The helical surface of this archaeal HEPN domain-containing protein posed a problem of mixed chemistry. Aromatic and aliphatic side chains lay among serines and charged groups, so a nanobody had to cover the greasy patches without burying polar atoms unpartnered. All structures here were computed rather than measured, and every effect on binding is a prediction drawn from them.

Target sequence: MKGYEECMGNGLLRKIPPSRQKAGESMKAAKNWIGEAEKNIQNQTFNSSVISSYLAMFHSARSILFKDGVREKSHFCIARYLEEKYAKPGSLEQKWIDLLDYYRDLRHERPIQHKFFH

Starting nanobody, numbered sequentially along the chain: QVQLVESGGGLVQTGDSLRLSCAASGRTSFLINLGWFRQAPGKERELVAAINEFLDSTYYADFAKGRFTISRDNAKNMLYLRMSSLKPEDTAVYYCAASPIPPLVLPANQYQYWGQGTQVTVSS

Structure prediction before any mutation:
């Protein structure tokens, strides 16, 4: 099995003591990023909005991991954990995992495209 | 990656109804907001209506409320705008657009994908 098993085997997901406090802190961070994005949506670039949306989703995902007693060392692996433990069993719709993957890829793969060389 | 194609525009008379269609193809599962914009000659592109796929919520501009209905058919991967009681001031190019950005009401620069547009002309 790829993804989740490799993340665990490579130490990119590791067990830690579950923490409601850290889960709560991550959720607060997620809400702050959502609030900043909404406050500035009219004045910020599309790329800035993607980054803010990603950070909000990432911190929401980390809240779940902290509640489950898991720590990620890779943003790729946080999505694999949620896919394995939540999406496959039906507790979370797969579309949210797909969105998290999309934002991560857009942030890494696609710099601002230079369109002035038409 | 994602392609949007509008259809259903044309010339109609004041008071007529018209339904615009937008066919979406490609990797659409990450698009949160689908919307219709319009641009009249000499004016800025403006949001007409939007639907948030993840929250099942809709937005309508003030000029559209009570006359226009946004809807979608997930099985056919289609977005619709039903326009009724059309007025000459509704004359514009209408654009289908899609965005991965979560807020329902977004300015045009936050929409990533756009169709080519379809002309709607409402005569007196």
């Amino acid at each position: 099995m790829k993804g989740y098993e490799e993340c665990m085997g490579n130490g990119l997901l590791r067990k830690i003591p579950p923490s409601r406090q850290k889960a709560g802190e991550s959720m607060k961070a997620a809400k702050n990023w959502i609030g900043e994005a909404e406050k500035n949506i009219q004045n910020q670039t599309f790329n800035s909005s993607v980054i803010s949306s990603y950070l909000a989703m990432f911190h929401s995902a980390r809240s779940i991991l902290f509640k489950d007693g898991v720590r990620e060392k890779s943003h790729f692996c946080i999505a694999r954990y949620l896919e394995e433990k939540y999406a496959k069993p039906g507790s979370l719709e797969q579309k949210w995992i797909d969105l998290l993957d999309y934002y991560r890829d857009l942030r890494h793969e696609r710099p601002i495209q230079h369109k002035f060389f038409h | 990656q994602v392609q949007l194609v509008e259809s259903g525009g044309g010339l109609v008379q004041t008071g007529d109804s018209l339904r615009l269609s937008c066919a979406a193809s490609g990797r659409t599962s990450f698009l949160i907001n689908l919307g219709w914009f319009r641009q009249a000659p000499g004016k800025e592109r403006e949001l007409v209506a939007a639907i948030n796929e993840f929250l099942d919520s809709t937005y309508y501009a003030d000029f559209a409320k009570g006359r226009f209905t946004i809807s979608r058919d997930n099985a056919k991967n289609m977005l619709y705008l039903r326009m009724s009681s059309l007025k000459p001031e509704d004359t514009a190019v209408y654009y289908c657009a899609a965005s991965p950005i979560p807020p329902l009401v977004l300015p045009a620069n936050q929409y990533q994908y756009w169709g080519q547009g379809t002309q709607v002309t409402v005569s007196s």

Each variant was made from and compared with the best design so far, called the reference.

The first variant combined F30Y in CDR1 with L106H in CDR3. Phe30 lay against target Leu99 and Tyr102, and Leu106 against target Ile41. The pair was predicted to destabilize the complex. No reliable pose emerged, but both replacements brought polar groups to hydrophobic contacts, where shedding water may have been costly.

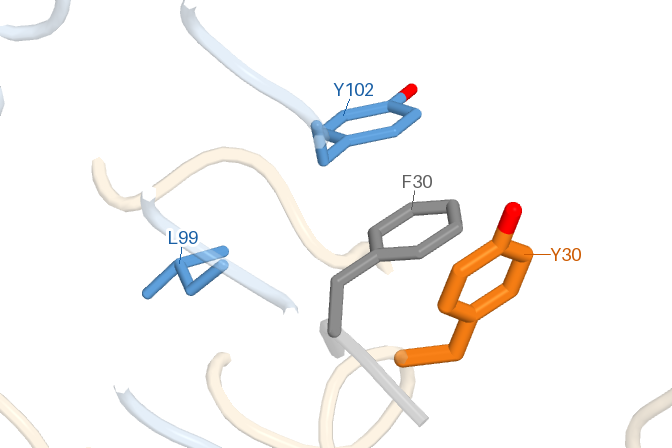
F30Y is shown near target Leu99 and Tyr102, with the old side chain gray, the new one orange and target residues blue. Only one of the repeated predictions is pictured each time, with dashes for its possible hydrogen bonds; the text goes by what most predictions agree on, which may be fewer bonds.

Next came F54Y and L106Y. Phe54, in CDR2, rested on target Lys95 and Trp96, while Leu106 met target Ile41. The prediction was a less stable complex, and the binder could not be placed with confidence. Either new hydroxyl may have lacked a partner.

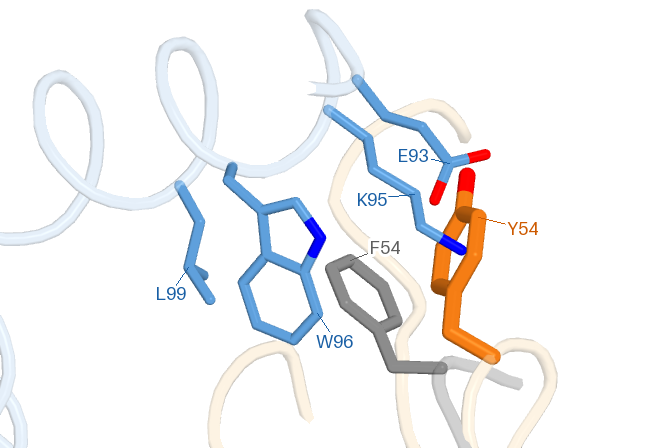
F54Y is overlaid on the earlier design's pose, beside target Glu93, Lys95, Trp96 and Leu99.

E53Q and P102Q changed a glutamate that grazed target Lys95 and a proline seated against target Ser53. Together they were predicted to destabilize the complex. Without a dependable pose, the contacts offered no explanation.

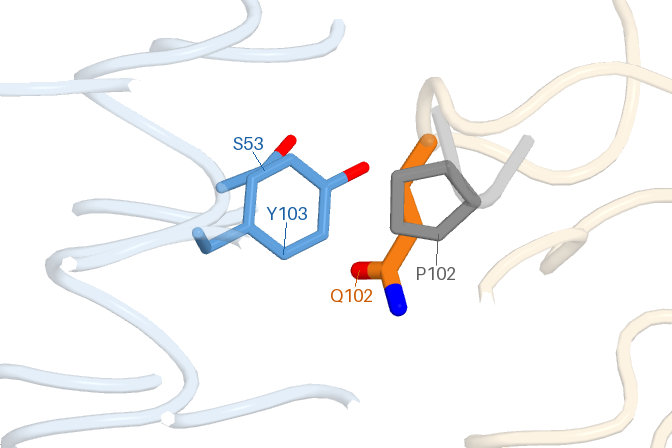
P102Q is shown with target Ser53 and Tyr103.

P100I and P107F replaced two CDR3 prolines. Pro100 touched target Phe46 and Tyr102 and made a backbone hydrogen bond to target Tyr103; Pro107 leaned on target Gln42. This variant was predicted to destabilize the complex, so the starting design remained the reference. Its pose was uncertain. Proline restricts the backbone, and losing either ring could have altered the loop's shape.

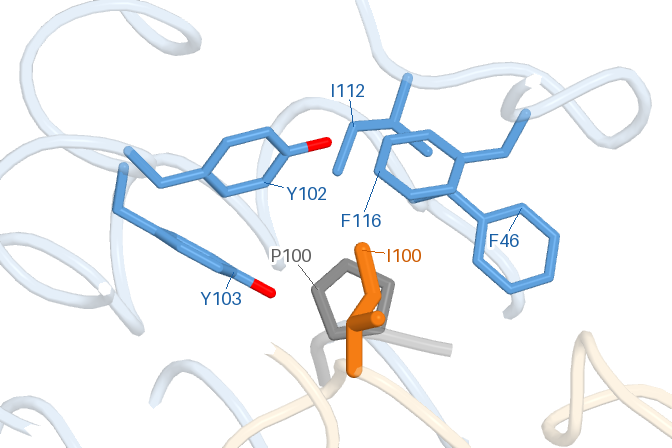
P100I is shown among target residues including Phe46, Tyr102 and Tyr103.

F54W and P102L enlarged two hydrophobic residues, Phe54 beside target Lys95 and Trp96, and Pro102 beside target Ser53. They were predicted to stabilize the complex greatly, and both entered the reference. The binder shifted: Trp54 now lay against target Met57, Ser60 and Trp96, while Leu102 kept the contact with target Ser53 and added a backbone hydrogen bond to it. Binder Pro103 reached target Ala37, and binder Glu53 met target Trp96 but also approached the like charge of target Glu93. The larger side chains probably fitted the helical surface more fully, though their contributions could not be separated.

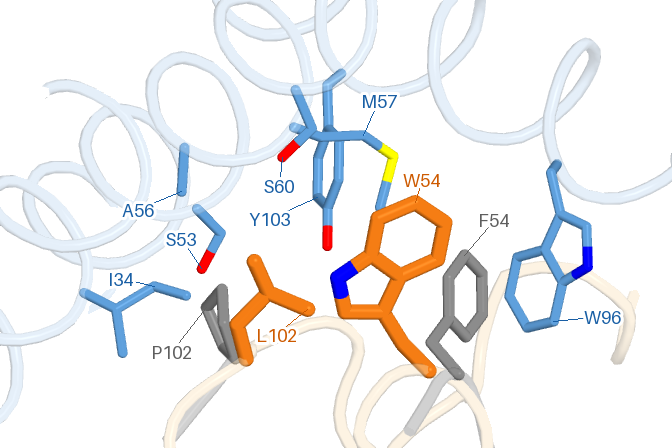
F54W and P102L are shown with the earlier binder laid onto the variant's pose, near target Ile34, Ser53, Met57, Ser60 and Trp96.

P100I then returned, paired with L104H. Pro100 still sat against target Phe46 and Tyr102, whereas Leu104 had no persistent partner. This combination was predicted to stabilize the complex and was carried forward. Ile100 preserved the proline's contacts and backbone hydrogen bond, and also packed against target Tyr103. His104 only brushed target Glu38. Binder Leu102 gained target Ile34, and binder Glu53 drew away from target Glu93 and Trp96. Isoleucine plausibly suited the aromatic cluster, which cast suspicion on P107F in the earlier pairing, although the background had also changed.

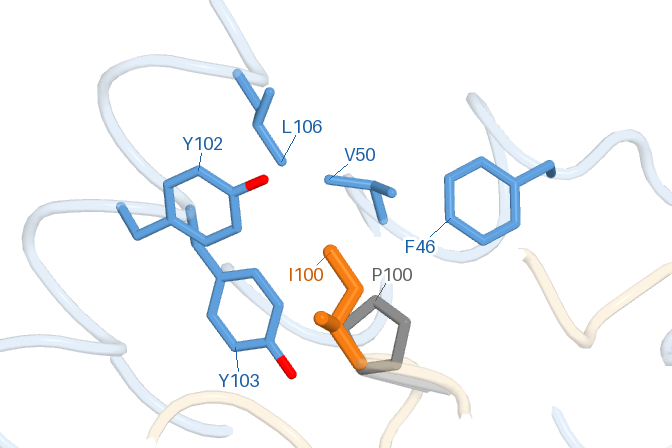
P100I is shown with target Phe46, Val50, Tyr102 and Tyr103.

F30W came with L102S. Phe30 then touched target Asp98, Leu99 and Tyr102, and Leu102 spanned target Ile34, Ser53 and Met57. A large destabilization was predicted. Trp30 lost target Leu99; Ser102 added a hydrogen bond to target Ser53 but gave up Ile34 and Met57. Binder Trp54 picked up target Ile34 and Ala56, yet neither that nor the new bond seemed to repay the lost hydrophobic contact.

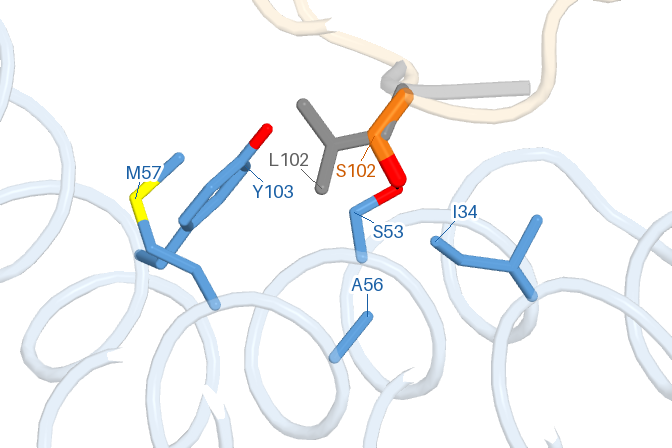
L102S is shown near target Ile34, Ser53, Ala56 and Met57.

E53F, made alone, replaced a glutamate that formed a salt bridge with target Lys95. Predicted stability was essentially unchanged, and the reference kept Glu53. The phenylalanine merely skimmed target Trp96. The salt bridge was probably worth little, as is common for ion pairs that compete with water.

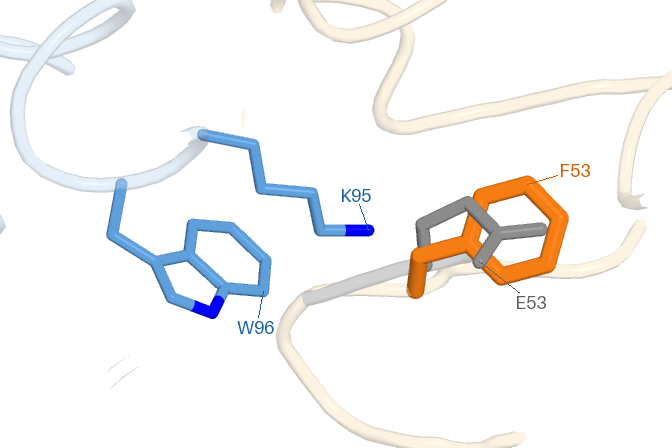
E53F is shown beside target Lys95 and Trp96.

I32T put a smaller, polar residue where Ile32 contacted target Trp96 and Leu99. It was predicted to leave the complex about as stable as before and was not kept. Thr32 made only glancing contact with those residues and target Tyr103, suggesting that close packing here was dispensable.

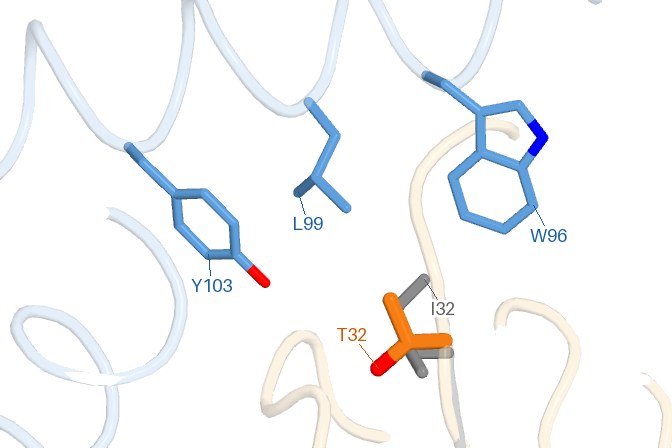
I32T is shown with target Trp96, Leu99 and Tyr103.

P103E and P107A followed. Pro103 lay against target Ala37 and Glu38, and Pro107 against target Ile41 and Gln42. The pair was predicted to destabilize the complex severely, and no trustworthy pose was obtained. The new carboxylate may have been repelled by target Glu38, the loop may have needed Pro107, or both.

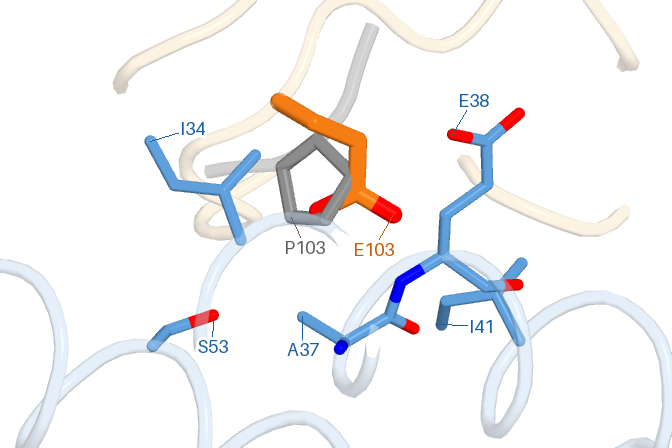
P103E is shown near target Ile34, Ala37, Glu38 and Ile41.

I32V and P103A trimmed the isoleucine beside target Trp96 and Leu99 and the proline beside target Ala37 and Glu38. These replacements were predicted to stabilize the complex, and the variant became the reference. Val32 touched the target only lightly, and Ala103 retained target Glu38. Binder His104 gained a backbone hydrogen bond to that glutamate, while binder Glu53 and Trp54 regained target Trp96 and Ser60, respectively. Removing the proline may have let the neighboring backbone settle into bonding position, though a contribution from valine could not be excluded.

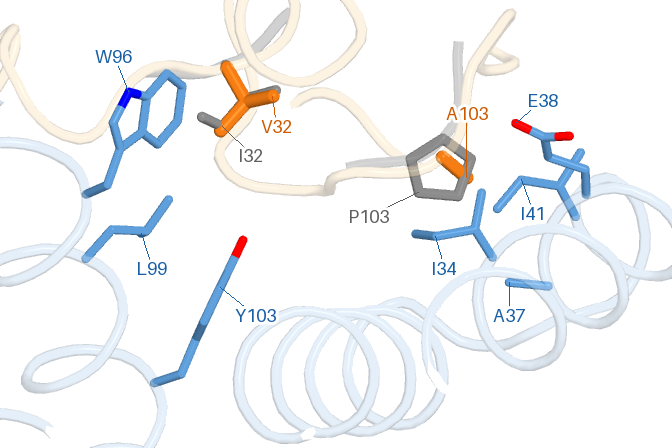
P103A and I32V are shown with target Ala37, Glu38, Trp96, Leu99 and Tyr103.

P107H changed only the proline that rested on target Ile41 and Gln42. By itself it was predicted to destabilize the complex greatly, leaving the pose unresolved. Phenylalanine and alanine here had also appeared in unfavorable variants, so the likeliest reading was that proline supplied both a compact contact and a useful backbone restraint.

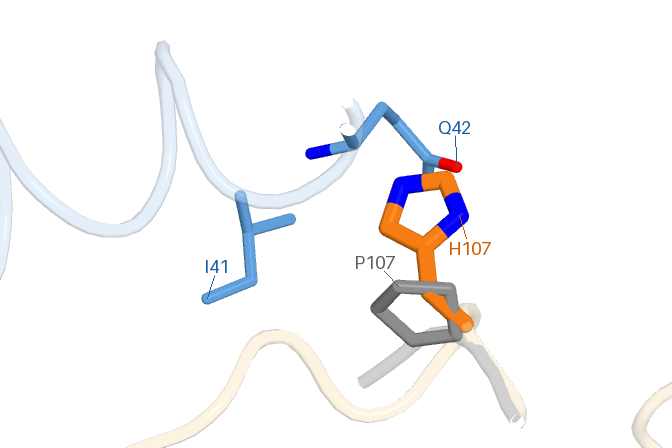
P107H is overlaid on the earlier design's pose, next to target Ile41 and Gln42.

S29I replaced a CDR1 serine that scarcely reached target Lys95. The prediction was a more stable complex, and Ile29 joined the reference. It lay along target Lys95, Asp98, Leu99 and Tyr102, taking over Asp98 and Leu99 from binder Phe30. Binder Val32 settled against target Trp96, and binder Glu53 recovered its salt bridge to target Lys95, again close to target Glu93. The branched hydrocarbon probably covered this stretch of helix as serine could not.

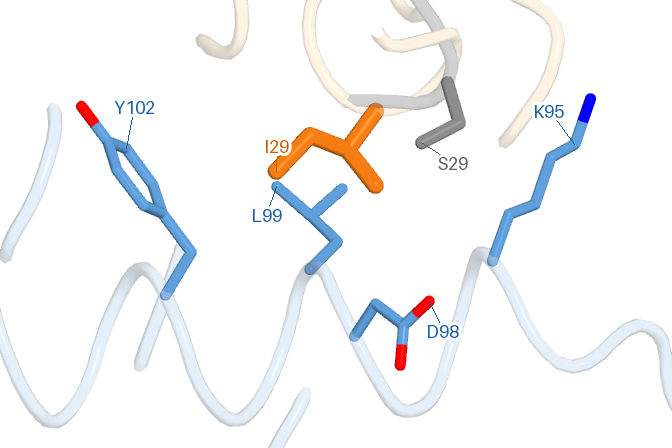
S29I is shown alongside target Lys95, Asp98, Leu99 and Tyr102.

F30Y and I101T each introduced a hydroxyl. Phe30 now contacted target Tyr102, while Ile101 nestled among target Phe46, Ser49 and Val50. The variant was predicted to destabilize the complex strongly. Tyr30 touched target Leu99 and Tyr102, but Thr101 kept only target Ser49. Binder Ile100 and His104 lost packing with target Leu99 and Glu38, respectively, although binder Asn109 gained a hydrogen bond to the backbone of target Gln42. Uncovering target Phe46 and Val50 was a plausible cause, but Tyr30 had now featured in two unfavorable pairs and may have shared the blame.

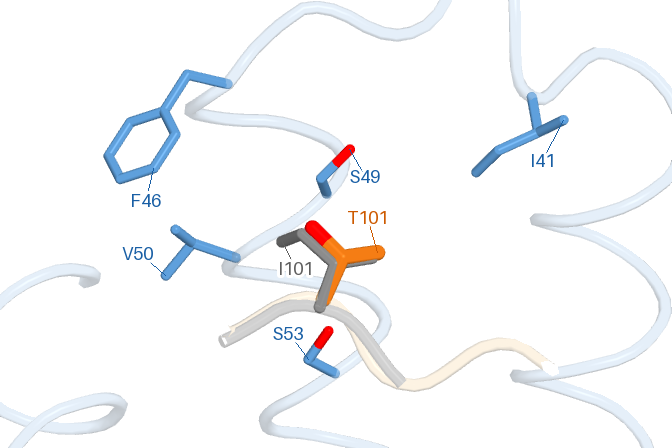
I101T is shown among target Ile41, Phe46, Ser49, Val50 and Ser53.

I29M and V105I exchanged one hydrophobic residue for another at each site. Ile29 covered target Lys95, Asp98, Leu99 and Tyr102, and Val105 grazed target Glu38 and Ile41. No appreciable change in stability was predicted, so the reference stood. Met29 reached the same partners, Ile105 only brushed target Ile41, and binder Arg27 gained a salt bridge to target Asp98. Position 29 apparently accepted more than one nonpolar shape.

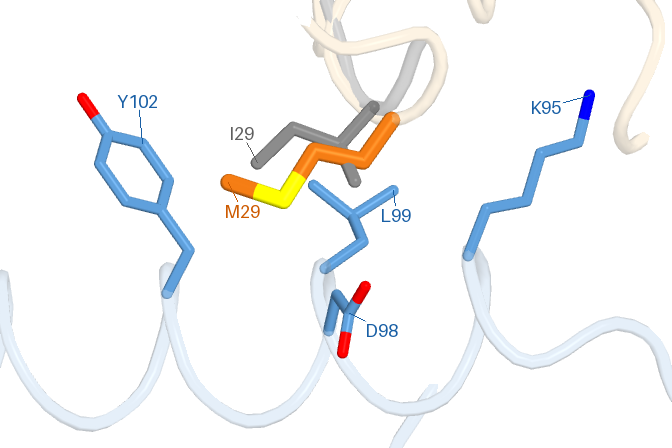
I29M is shown with target Lys95, Asp98, Leu99 and Tyr102.

E53I was combined with I100F. Glu53 paired with target Lys95 and lay against target Trp96 near Glu93; Ile100 fitted among target Phe46, Leu99, Tyr102 and Tyr103. These replacements were predicted to destabilize the complex markedly, and gave no credible pose. Since position 53 had earlier tolerated phenylalanine, crowding by the rigid ring at position 100 seemed the likelier cause.

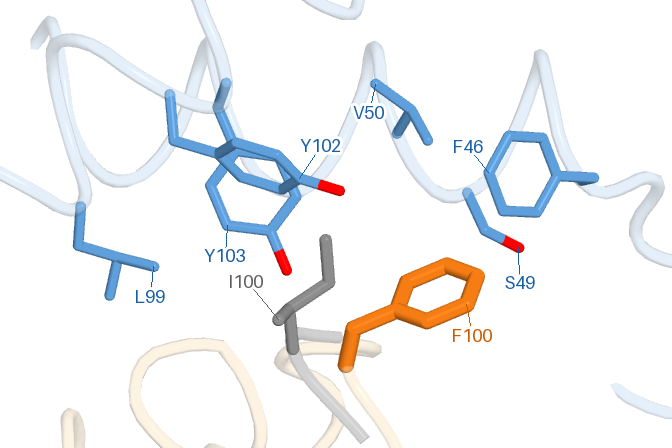
I100F is shown among target Phe46, Val50, Leu99, Tyr102 and Tyr103.

The best design overall was the reference established by S29I, which also carried I32V, F54W, P100I, P102L, P103A and L104H. Its interface was modeled with confidence, and its complex was predicted to be far more stable than the starting one.

Final sequence: QVQLVESGGGLVQTGDSLRLSCAASGRTIFLVNLGWFRQAPGKERELVAAINEWLDSTYYADFAKGRFTISRDNAKNMLYLRMSSLKPEDTAVYYCAASIILAHVLPANQYQYWGQGTQVTVSS

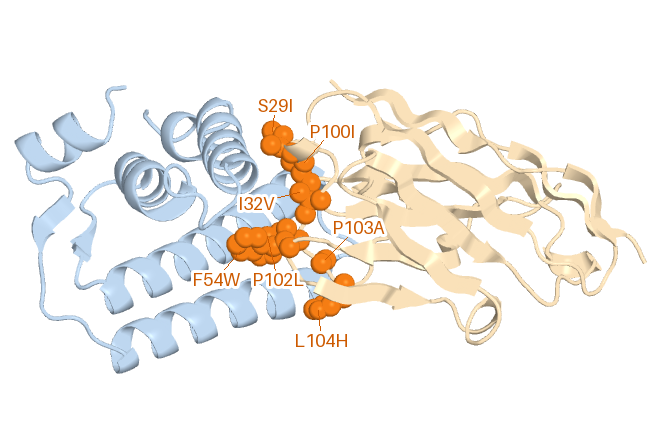
The whole final complex is shown with the target pale blue, the binder pale orange and the side chains that differ from the start as orange spheres.

For this target, the predictions favored a hydrophobic, aliphatic run in CDR3: Ile100 against target Phe46, Leu99, Tyr102 and Tyr103, Ile101 over target Phe46 and Val50, and Leu102 reaching target Ile34 and Met57. Around it they favored Trp54 against target Met57, Ser60 and Trp96, and isoleucine or methionine at binder position 29. Polar anchoring came from backbone hydrogen bonds to target Tyr103, Ser53 and Glu38, from binder His104 bonding to that same glutamate beside a small Ala103, and from binder Gln110 bonding to target Ser49 and the Gln44 backbone. Binder Phe30, Leu106 and especially Pro107 were best retained, while positions 32 and 53 were more forgiving.

With the caution that most replacements came in pairs, the predictions argued against polar side chains at binder positions 101 and 102, polar aromatics at 106, a larger ring at 30, phenylalanine at 100, an acid facing target Glu38, and the loss of proline at 107.